Q: What is the target, and where is its site?

A: It is a bacterial CENP-V/GFA domain-containing protein. The site spans strands, loops and a short helical stretch, mixing aromatic, aliphatic and charged side chains.

Q: The target sequence is: MFNAECHCGNVKLAAKEPPPSLTSCDCSICNRMGALWAYYLSESVEIETSHTNFASYSWGEKSIDFHHCTNCGCVTHYTSIQENGDRLTAINARMASPADIDSIPVRRFDGAVSWKYLDDTNA

The starting nanobody, numbered sequentially along its chain, is: QVQLVESGGALVQPGGSLRLSCAASGFTSSHYYMRWYRQAPGKEREWVAGMSSGGGSTSYEDSVKGRFTISRDDARNTVYLQMNSLKPEDTAVYYCNVIDARVYWGQGTQVTVSS

Computed backbone of the complex, before any changes:
Amino acid sequence: MFNAECHCGNVKLAAKEPPPSLTSCDCSICNRMGALWAYYLSESVEIETSHTNFASYSWGEKSIDFHHCTNCGCVTHYTSIQENGDRLTAINARMASPADIDSIPVRRFDGAVSWKYLDDTNA
Amino acid sequence: QVQLVESGGALVQPGGSLRLSCAASGFTSSHYYMRWYRQAPGKEREWVAGMSSGGGSTSYEDSVKGRFTISRDDARNTVYLQMNSLKPEDTAVYYCNVIDARVYWGQGTQVTVSS
């Protein structure tokens, strides 16, 4: 079980299993948010909100929606629709307890240029 | 380019066994949570089994527990699904899956359990 929530608790997310790694993406928007992404198919993530207390920001082709709590401002997750219609949810693992994520390795992802993980290049 | 290629699907009798393979290229499969899904005709795709990065933990959908085993061969960059005690309900196209900033699927391999 992997649980995350914004600081005020209005947006809560749960996934069945913790991620094998966290993604640190260096593209301009991800870098500014300081997020660590945990990736899931959207149907495997449960999201609860106390009210209609989050909003979205779309970037690029508008295939990616970043969601934040409108009360505390935390970026909790993003959603995207793949070309084949699959829906992806990336949970911002910074919304999880530090104790829950401190043993999960962080992998660097070049989202600005190559769209590849640095530890997969030149393999 | 990331690529997943499934193989090993066949027609088998109830009670039989098959081993499916998922050959990965363009990435190191042990860095990822490797998953098997299946889709029967007229049904939605369902998760079957998963294996953590490094292979430390495995998980299974309830209907396949004790009958299916996921495993990996890191030297061949390949993940397997051993399927025992097959039932007609297991008839489906089986897909290998990896998720990172994008979702990757293989082409699928057909498993048919019929007498």
């Amino acid at each position: 079980m992997f649980n995350a929530e914004c600081h005020c608790g209005n947006v809560k997310l749960a996934a069945k299993e913790p991620p094998p790694s966290l993604t640190s993406c260096d593209c301009s928007i991800c870098n500014r948010m300081g997020a660590l992404w945990a990736y899931y198919l959207s149907e495997s993530v449960e999201i609860e909100t106390s009210h209609t207390n989050f909003a979205s920001y779309s970037w690029g082709e508008k295939s990616i929606d970043f969601h934040h709590c409108t009360n505390c401002g935390c970026v909790t997750h993003y959603t995207s629709i793949q070309e084949n219609g699959d829906r992806l949810t990336a949970i911002n693992a910074r919304m999880a307890s530090p104790a829950d994520i401190d043993s999960i390795p962080v992998r660097r992802f070049d989202g600005a240029v190559s769209w590849k993980y640095l530890d997969d290049t030149n393999a | 380019q990331v690529q997943l290629v499934e193989s090993g699907g066949a027609l088998v009798q109830p009670g039989g066994s098959l081993r499916l393979s998922c050959a990965a290229s363009g990435f190191t499969s042990s860095h990822y949570y490797m998953r098997w899904y299946r889709q029967a005709p007229g049904k939605e795709r369902e998760w079957v089994a998963g294996m953590s990065s490094g292979g430390g933990s495995t998980s299974y959908e309830d209907s396949v527990k004790g009958r299916f085993t996921i495993s990996r061969d890191d030297a061949r960059n390949t993940v397997y699904l051993q399927m025992n005690s097959l039932k007609p309900e297991d008839t489906a196209v089986y897909y290998c899956n990896v998720i990172d900033a994008r979702v990757y699927w293989g082409q699928g391999t057909q498993v048919t359990v019929s007498s």

How are edits judged?

A: Each variant is compared with the template, the best design so far. All structures and effects come from a model's prediction of the interface, not from measurement.

Q: What does Y32L+I99S do?

A: It is predicted to weaken binding. In the template, CDR1's Tyr32 hydrogen-bonds to target Arg107 and Asp120, while CDR3's Ile99 rests against target Tyr39, Tyr40 and Leu41. Leucine cannot make those bonds and serine offers little hydrophobic surface, but without a reliable pose the cause is uncertain.

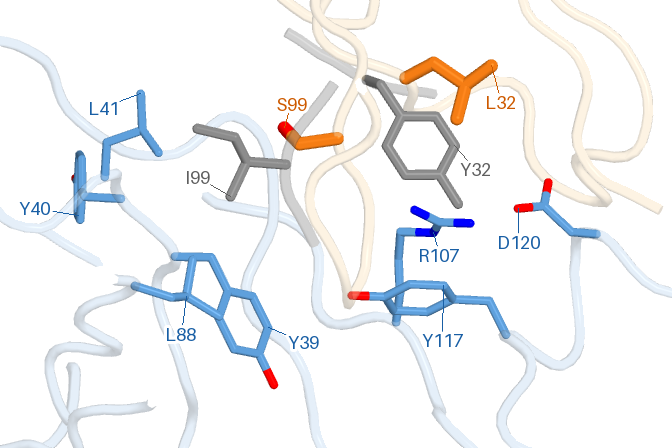
Y32L+I99S overlaid on the earlier pose near target Tyr39 and Arg107, with old side chains gray, new ones orange and target residues blue. Only one of the repeated predictions is pictured each time, with dashes for its possible hydrogen bonds; the text counts only contacts that most of the models share.

Q: And Y33V+D100E?

A: This is a predicted loss. Valine removes the CDR1 ring that meets target Glu17 and Pro20, and glutamate lengthens the CDR3 acid beside target Tyr117. The model cannot place the variant confidently, and either edit could be responsible.

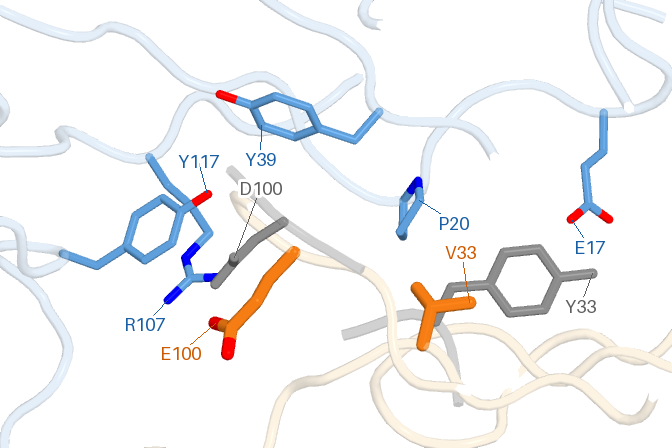
Y33V+D100E with target Glu17, Pro20 and Tyr117.

Q: How does D100L+V103L fare?

A: It is much less likely to bind, by the model. Binder Asp100 loses its charge, and CDR3's Val103, which lies against target Leu41, Gln82 and Leu88, grows larger. No dependable pose emerges to separate the effects.

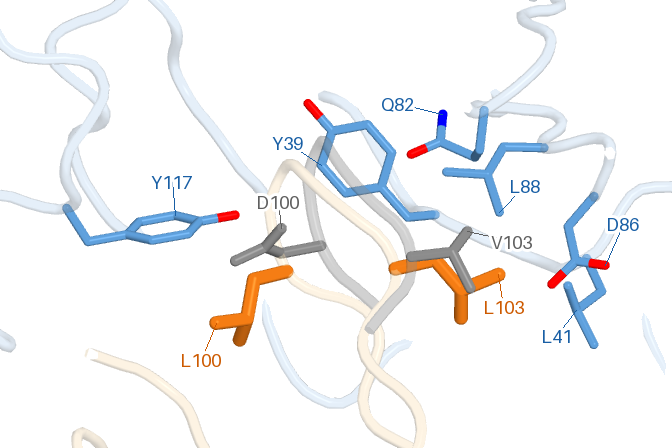
D100L+V103L with target Leu41, Leu88 and Tyr117.

Q: What about S53D+I99K?

A: The modelled interface deteriorates sharply, leaving no trustworthy pose. CDR2's Ser53 only grazes target Pro20 in the template. Lysine replaces Ile99 at the hydrophobic patch around target Tyr39, where burying a charge would plausibly be costly.

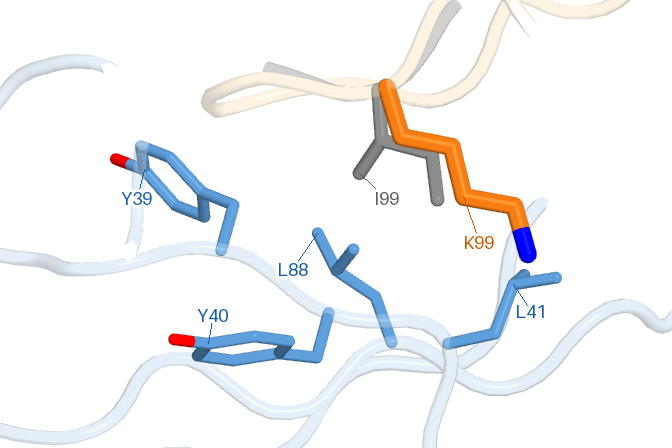
I99K overlaid on the earlier pose beside target Tyr39, Tyr40 and Leu41.

Q: What comes of T28K+V103L?

A: The prediction is essentially unchanged, so the template stays. CDR1 position 28 trades a glancing contact with target Asp120 for one with Asn122. Binder Leu103 keeps valine's packing partners and adds target Asp86, but loses the backbone hydrogen bond to Gln82. Leucine seems tolerable, which casts suspicion on D100L in the earlier pair.

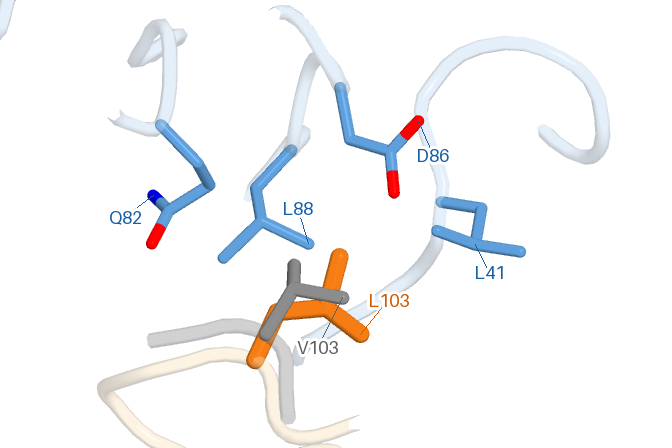
V103L with target Leu41, Gln82, Asp86 and Leu88.

Q: And Y32D alone?

A: It brings a predicted gain and becomes the template. Binder Asp32 has no stable target contact, giving up tyrosine's hydrogen bonds and its packing on target Tyr117. However, the backbone of binder Ala101 now hydrogen-bonds to Tyr117. Removing the ring may let CDR3 settle better.

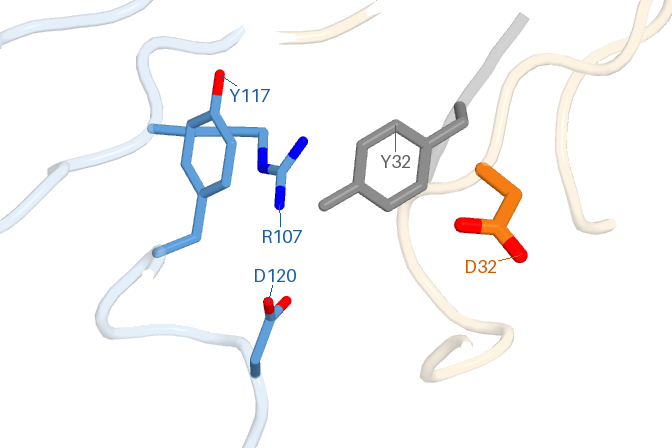
Y32D with target Arg107, Tyr117 and Asp120.

Q: What does D32T+V103I do?

A: The modelled interface improves, and both edits carry forward. Binder Thr32 brushes target Pro20 and Arg107, while Ile103 keeps valine's packing partners with a larger, still beta-branched side chain. Binder His31 also gains contact with target Pro105, and binder Tyr33 re-engages target Glu17. Neither edit can take sole credit.

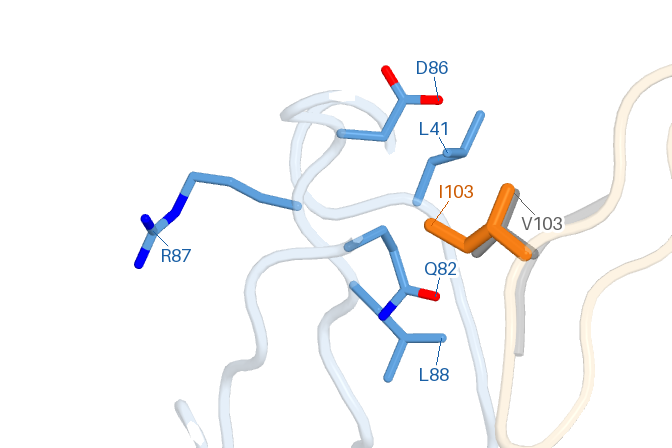
V103I with target Leu41, Gln82 and Leu88.

Q: How about S59K+D100W?

A: That pair is a large predicted loss. CDR2's Lys59 only skims target Lys16, Glu17 and Pro18. Binder Trp100 adds target Tyr39 to its Tyr117 contact, but neighboring Ala101 loses both its packing on Tyr39 and its bond to Tyr117. The bulky ring may displace the loop.

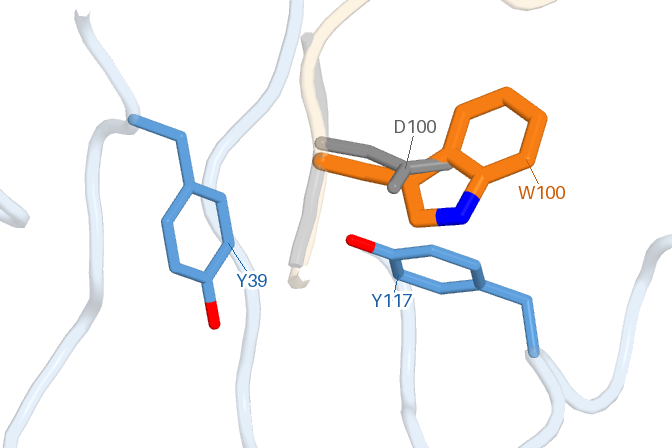
D100W with target Tyr39 and Tyr117.

Q: What happens with I99A?

A: It is predicted to weaken binding greatly. Isoleucine covers target Tyr39, Tyr40 and Leu41, whereas alanine scarcely reaches Tyr39. As a lone edit, it suggests this patch needs a substantial hydrophobic side chain.

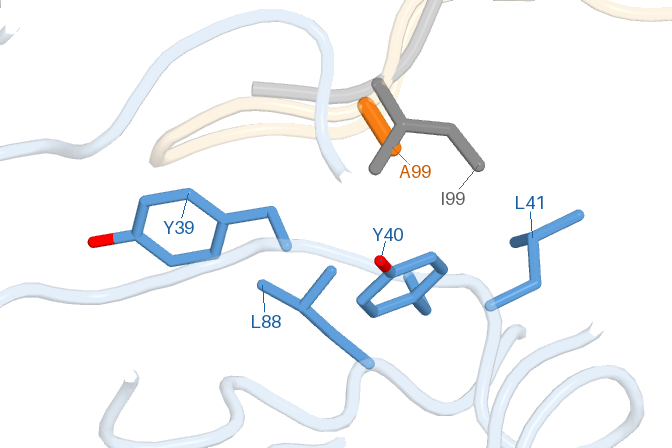
I99A with target Tyr39, Tyr40 and Leu41.

Q: And I99M+A101L?

A: The variant is more likely to bind, by the model, and becomes the template. Flexible Met99 keeps isoleucine's partners and reaches target Leu88. Binder Leu101 extends alanine's packing on target Tyr39 and Phe109 to Trp115 and Tyr117, and its backbone bond switches from Tyr117 to Gln82. Framework Trp47 and nearby Arg35 take over target Glu17 from binder Tyr33. Fuller coverage of the hydrophobic surface probably explains the joint gain.

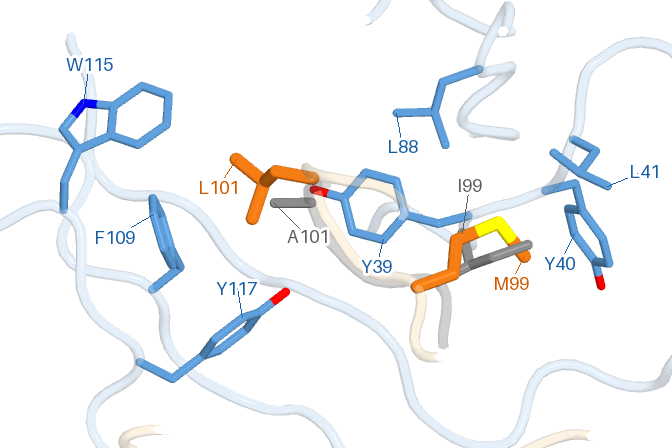
I99M+A101L with target Tyr39, Leu88, Phe109 and Trp115.

Q: What is the effect of H31N+T32I?

A: It is predicted to strengthen binding, so both edits are kept. Binder His31 lies against target Asp120, whereas Asn31 packs on target Arg107 and forms a backbone hydrogen bond with it. Binder Ser29 gains a bond to that arginine too. Position 32 has no lasting contact before or after, so any contribution from it is probably indirect.

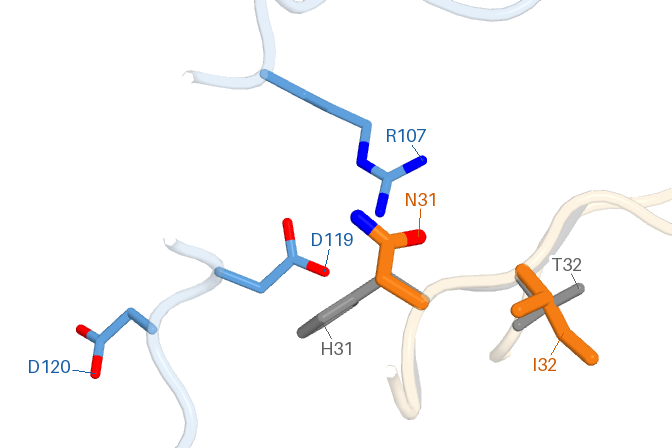
H31N+T32I with target Arg107 and Asp120.

Q: What about S52G+S57T?

A: The modelled interface holds level, and the template stays. Neither CDR2 position steadily touches the target in either design, which fits the lack of effect.

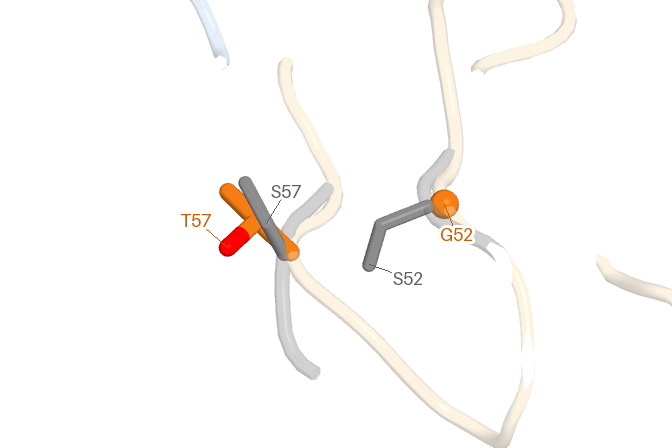
S52G+S57T, with no target residue close enough to draw.

Q: How does G56S+R102L turn out?

A: The modelled interface deteriorates badly, with no reliable pose. CDR2's Gly56 has no stable target contact in the template, but CDR3's Arg102 lies against target Trp115. Leucine lacks the long, positively charged side chain that suits an aromatic face, though this pair alone cannot assign blame.

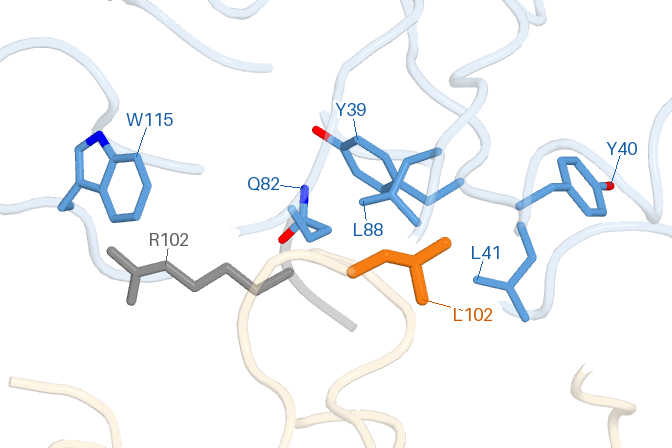
R102L with target Gln82 and Trp115.

Q: And S30W+Y33W?

A: A large predicted loss follows. In CDR1, Trp30 finds no steady partner, and Trp33 meets target Pro20 just as tyrosine does. Binder Ser29 loses its bond to target Arg107, while binder Met99 and Asp100 lose target Leu88 and Tyr39, respectively. The added bulk may shift both loops.

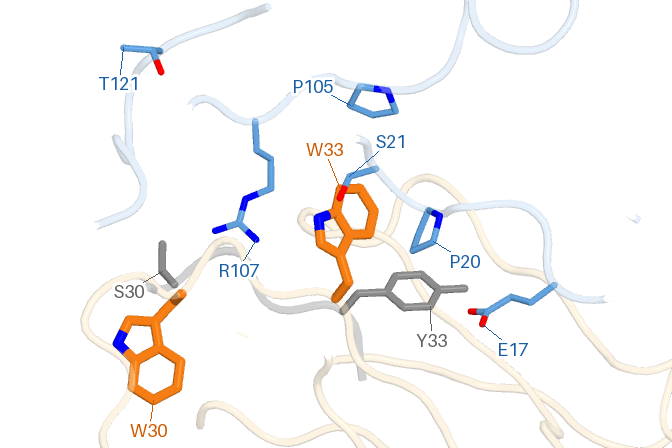
S30W+Y33W with target Pro20 and Arg107.

Q: What does N31E+I103H do?

A: It makes the nanobody far less likely to bind, by the model. Glutamate replaces the asparagine at target Arg107, and polar histidine replaces the isoleucine against target Leu41 and Leu88. The ring may suit those leucines poorly, but the pose is too uncertain to tell.

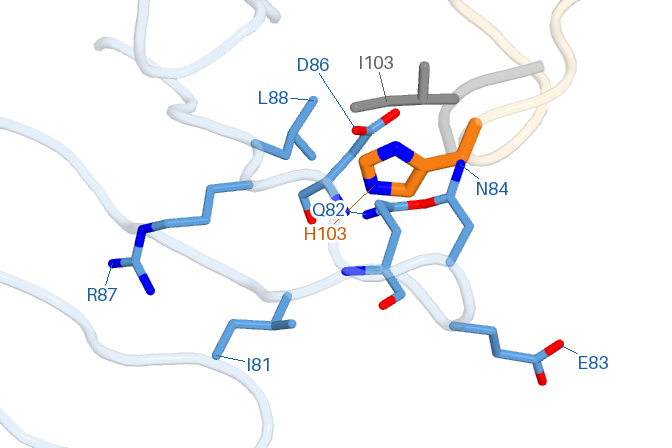
I103H overlaid on the earlier pose beside target Gln82, Asp86 and Leu88.

Q: What about R102L alone?

A: It is predicted to weaken binding severely, again without a credible pose. This edit is therefore enough to account for the loss seen alongside G56S. Binder Arg102 may make a cation–pi interaction with target Trp115, which leucine cannot supply.

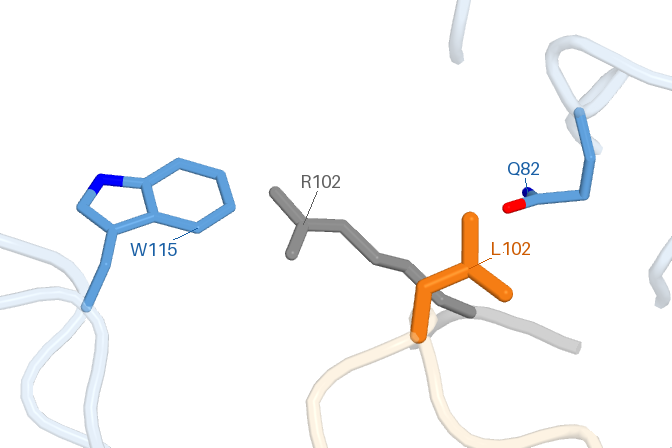
R102L with target Gln82 and Trp115.

Q: How does M99I+L101P compare?

A: Predicted binding is about the same, and the template stays. Binder Ile99 retains target Tyr39 and Tyr40 but drops Leu41 and Leu88. Binder Pro101 retains target Tyr39, Phe109 and Trp115, losing Tyr117 and the backbone bond to Gln82. The remaining aromatic packing may suffice.

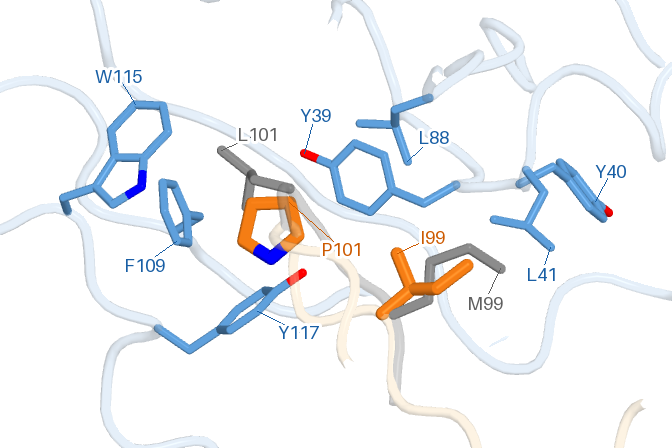
M99I+L101P with target Tyr39, Tyr40, Phe109 and Trp115.

Q: And S30H+L101I?

A: There is no clear predicted change, so neither edit is kept. Binder His30 gains a hydrogen bond to target Asn122, while binder Ser29 loses its bond to target Arg107. Binder Ile101 keeps target Tyr39, Phe109 and Trp115 but gives up Tyr117 and Gln82. These shifts may offset one another.

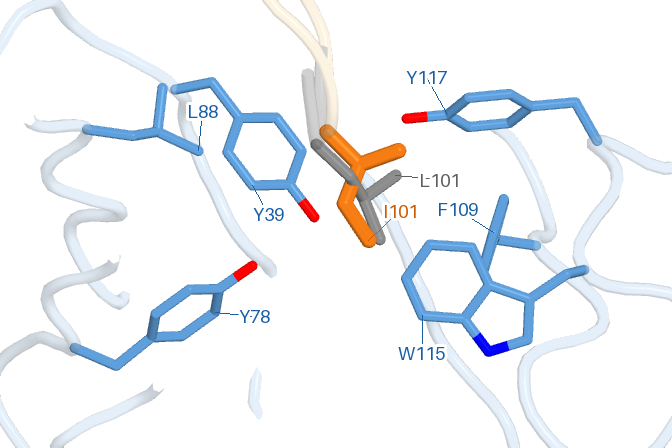
L101I with target Tyr39, Phe109 and Trp115.

Q: Which design is best overall?

A: The one carrying H31N+Y32I+I99M+A101L+V103I relative to the start. It shows a large predicted gain and a confidently modelled interface.

Its sequence is: QVQLVESGGALVQPGGSLRLSCAASGFTSSNIYMRWYRQAPGKEREWVAGMSSGGGSTSYEDSVKGRFTISRDDARNTVYLQMNSLKPEDTAVYYCNVMDLRIYWGQGTQVTVSS

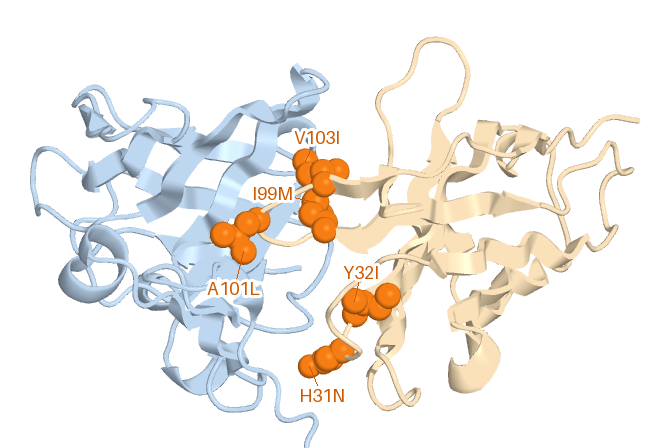
The final complex, with the target pale blue, the binder pale orange and side chains that differ from the start as orange spheres.

Q: What does this target want from a binder?

A: The predictions favor a largely hydrophobic CDR3. That means methionine or isoleucine at 99 against target Tyr39 and Tyr40, and leucine, isoleucine or proline at 101 against Tyr39, Phe109 and Trp115. Position 103 suits an aliphatic residue against target Leu41 and Leu88, and 102 suits arginine beside Trp115. Binder Asp100 is safest retained, although its replacements all appear in pairs.

Around that core, the favored design holds target Arg107 with CDR1's Ser29 and Asn31 and needs no tyrosine at 32. Framework Tyr37 and Trp105 cover target Leu41, while binder Arg35 forms a salt bridge with target Glu17, as binder Arg45 does with Glu43 and Asp86.

The predictions most clearly disfavor alanine at 99 and leucine at 102. Paired edits also caution against serine or lysine at 99, histidine at 103, and tryptophans crowded into CDR1.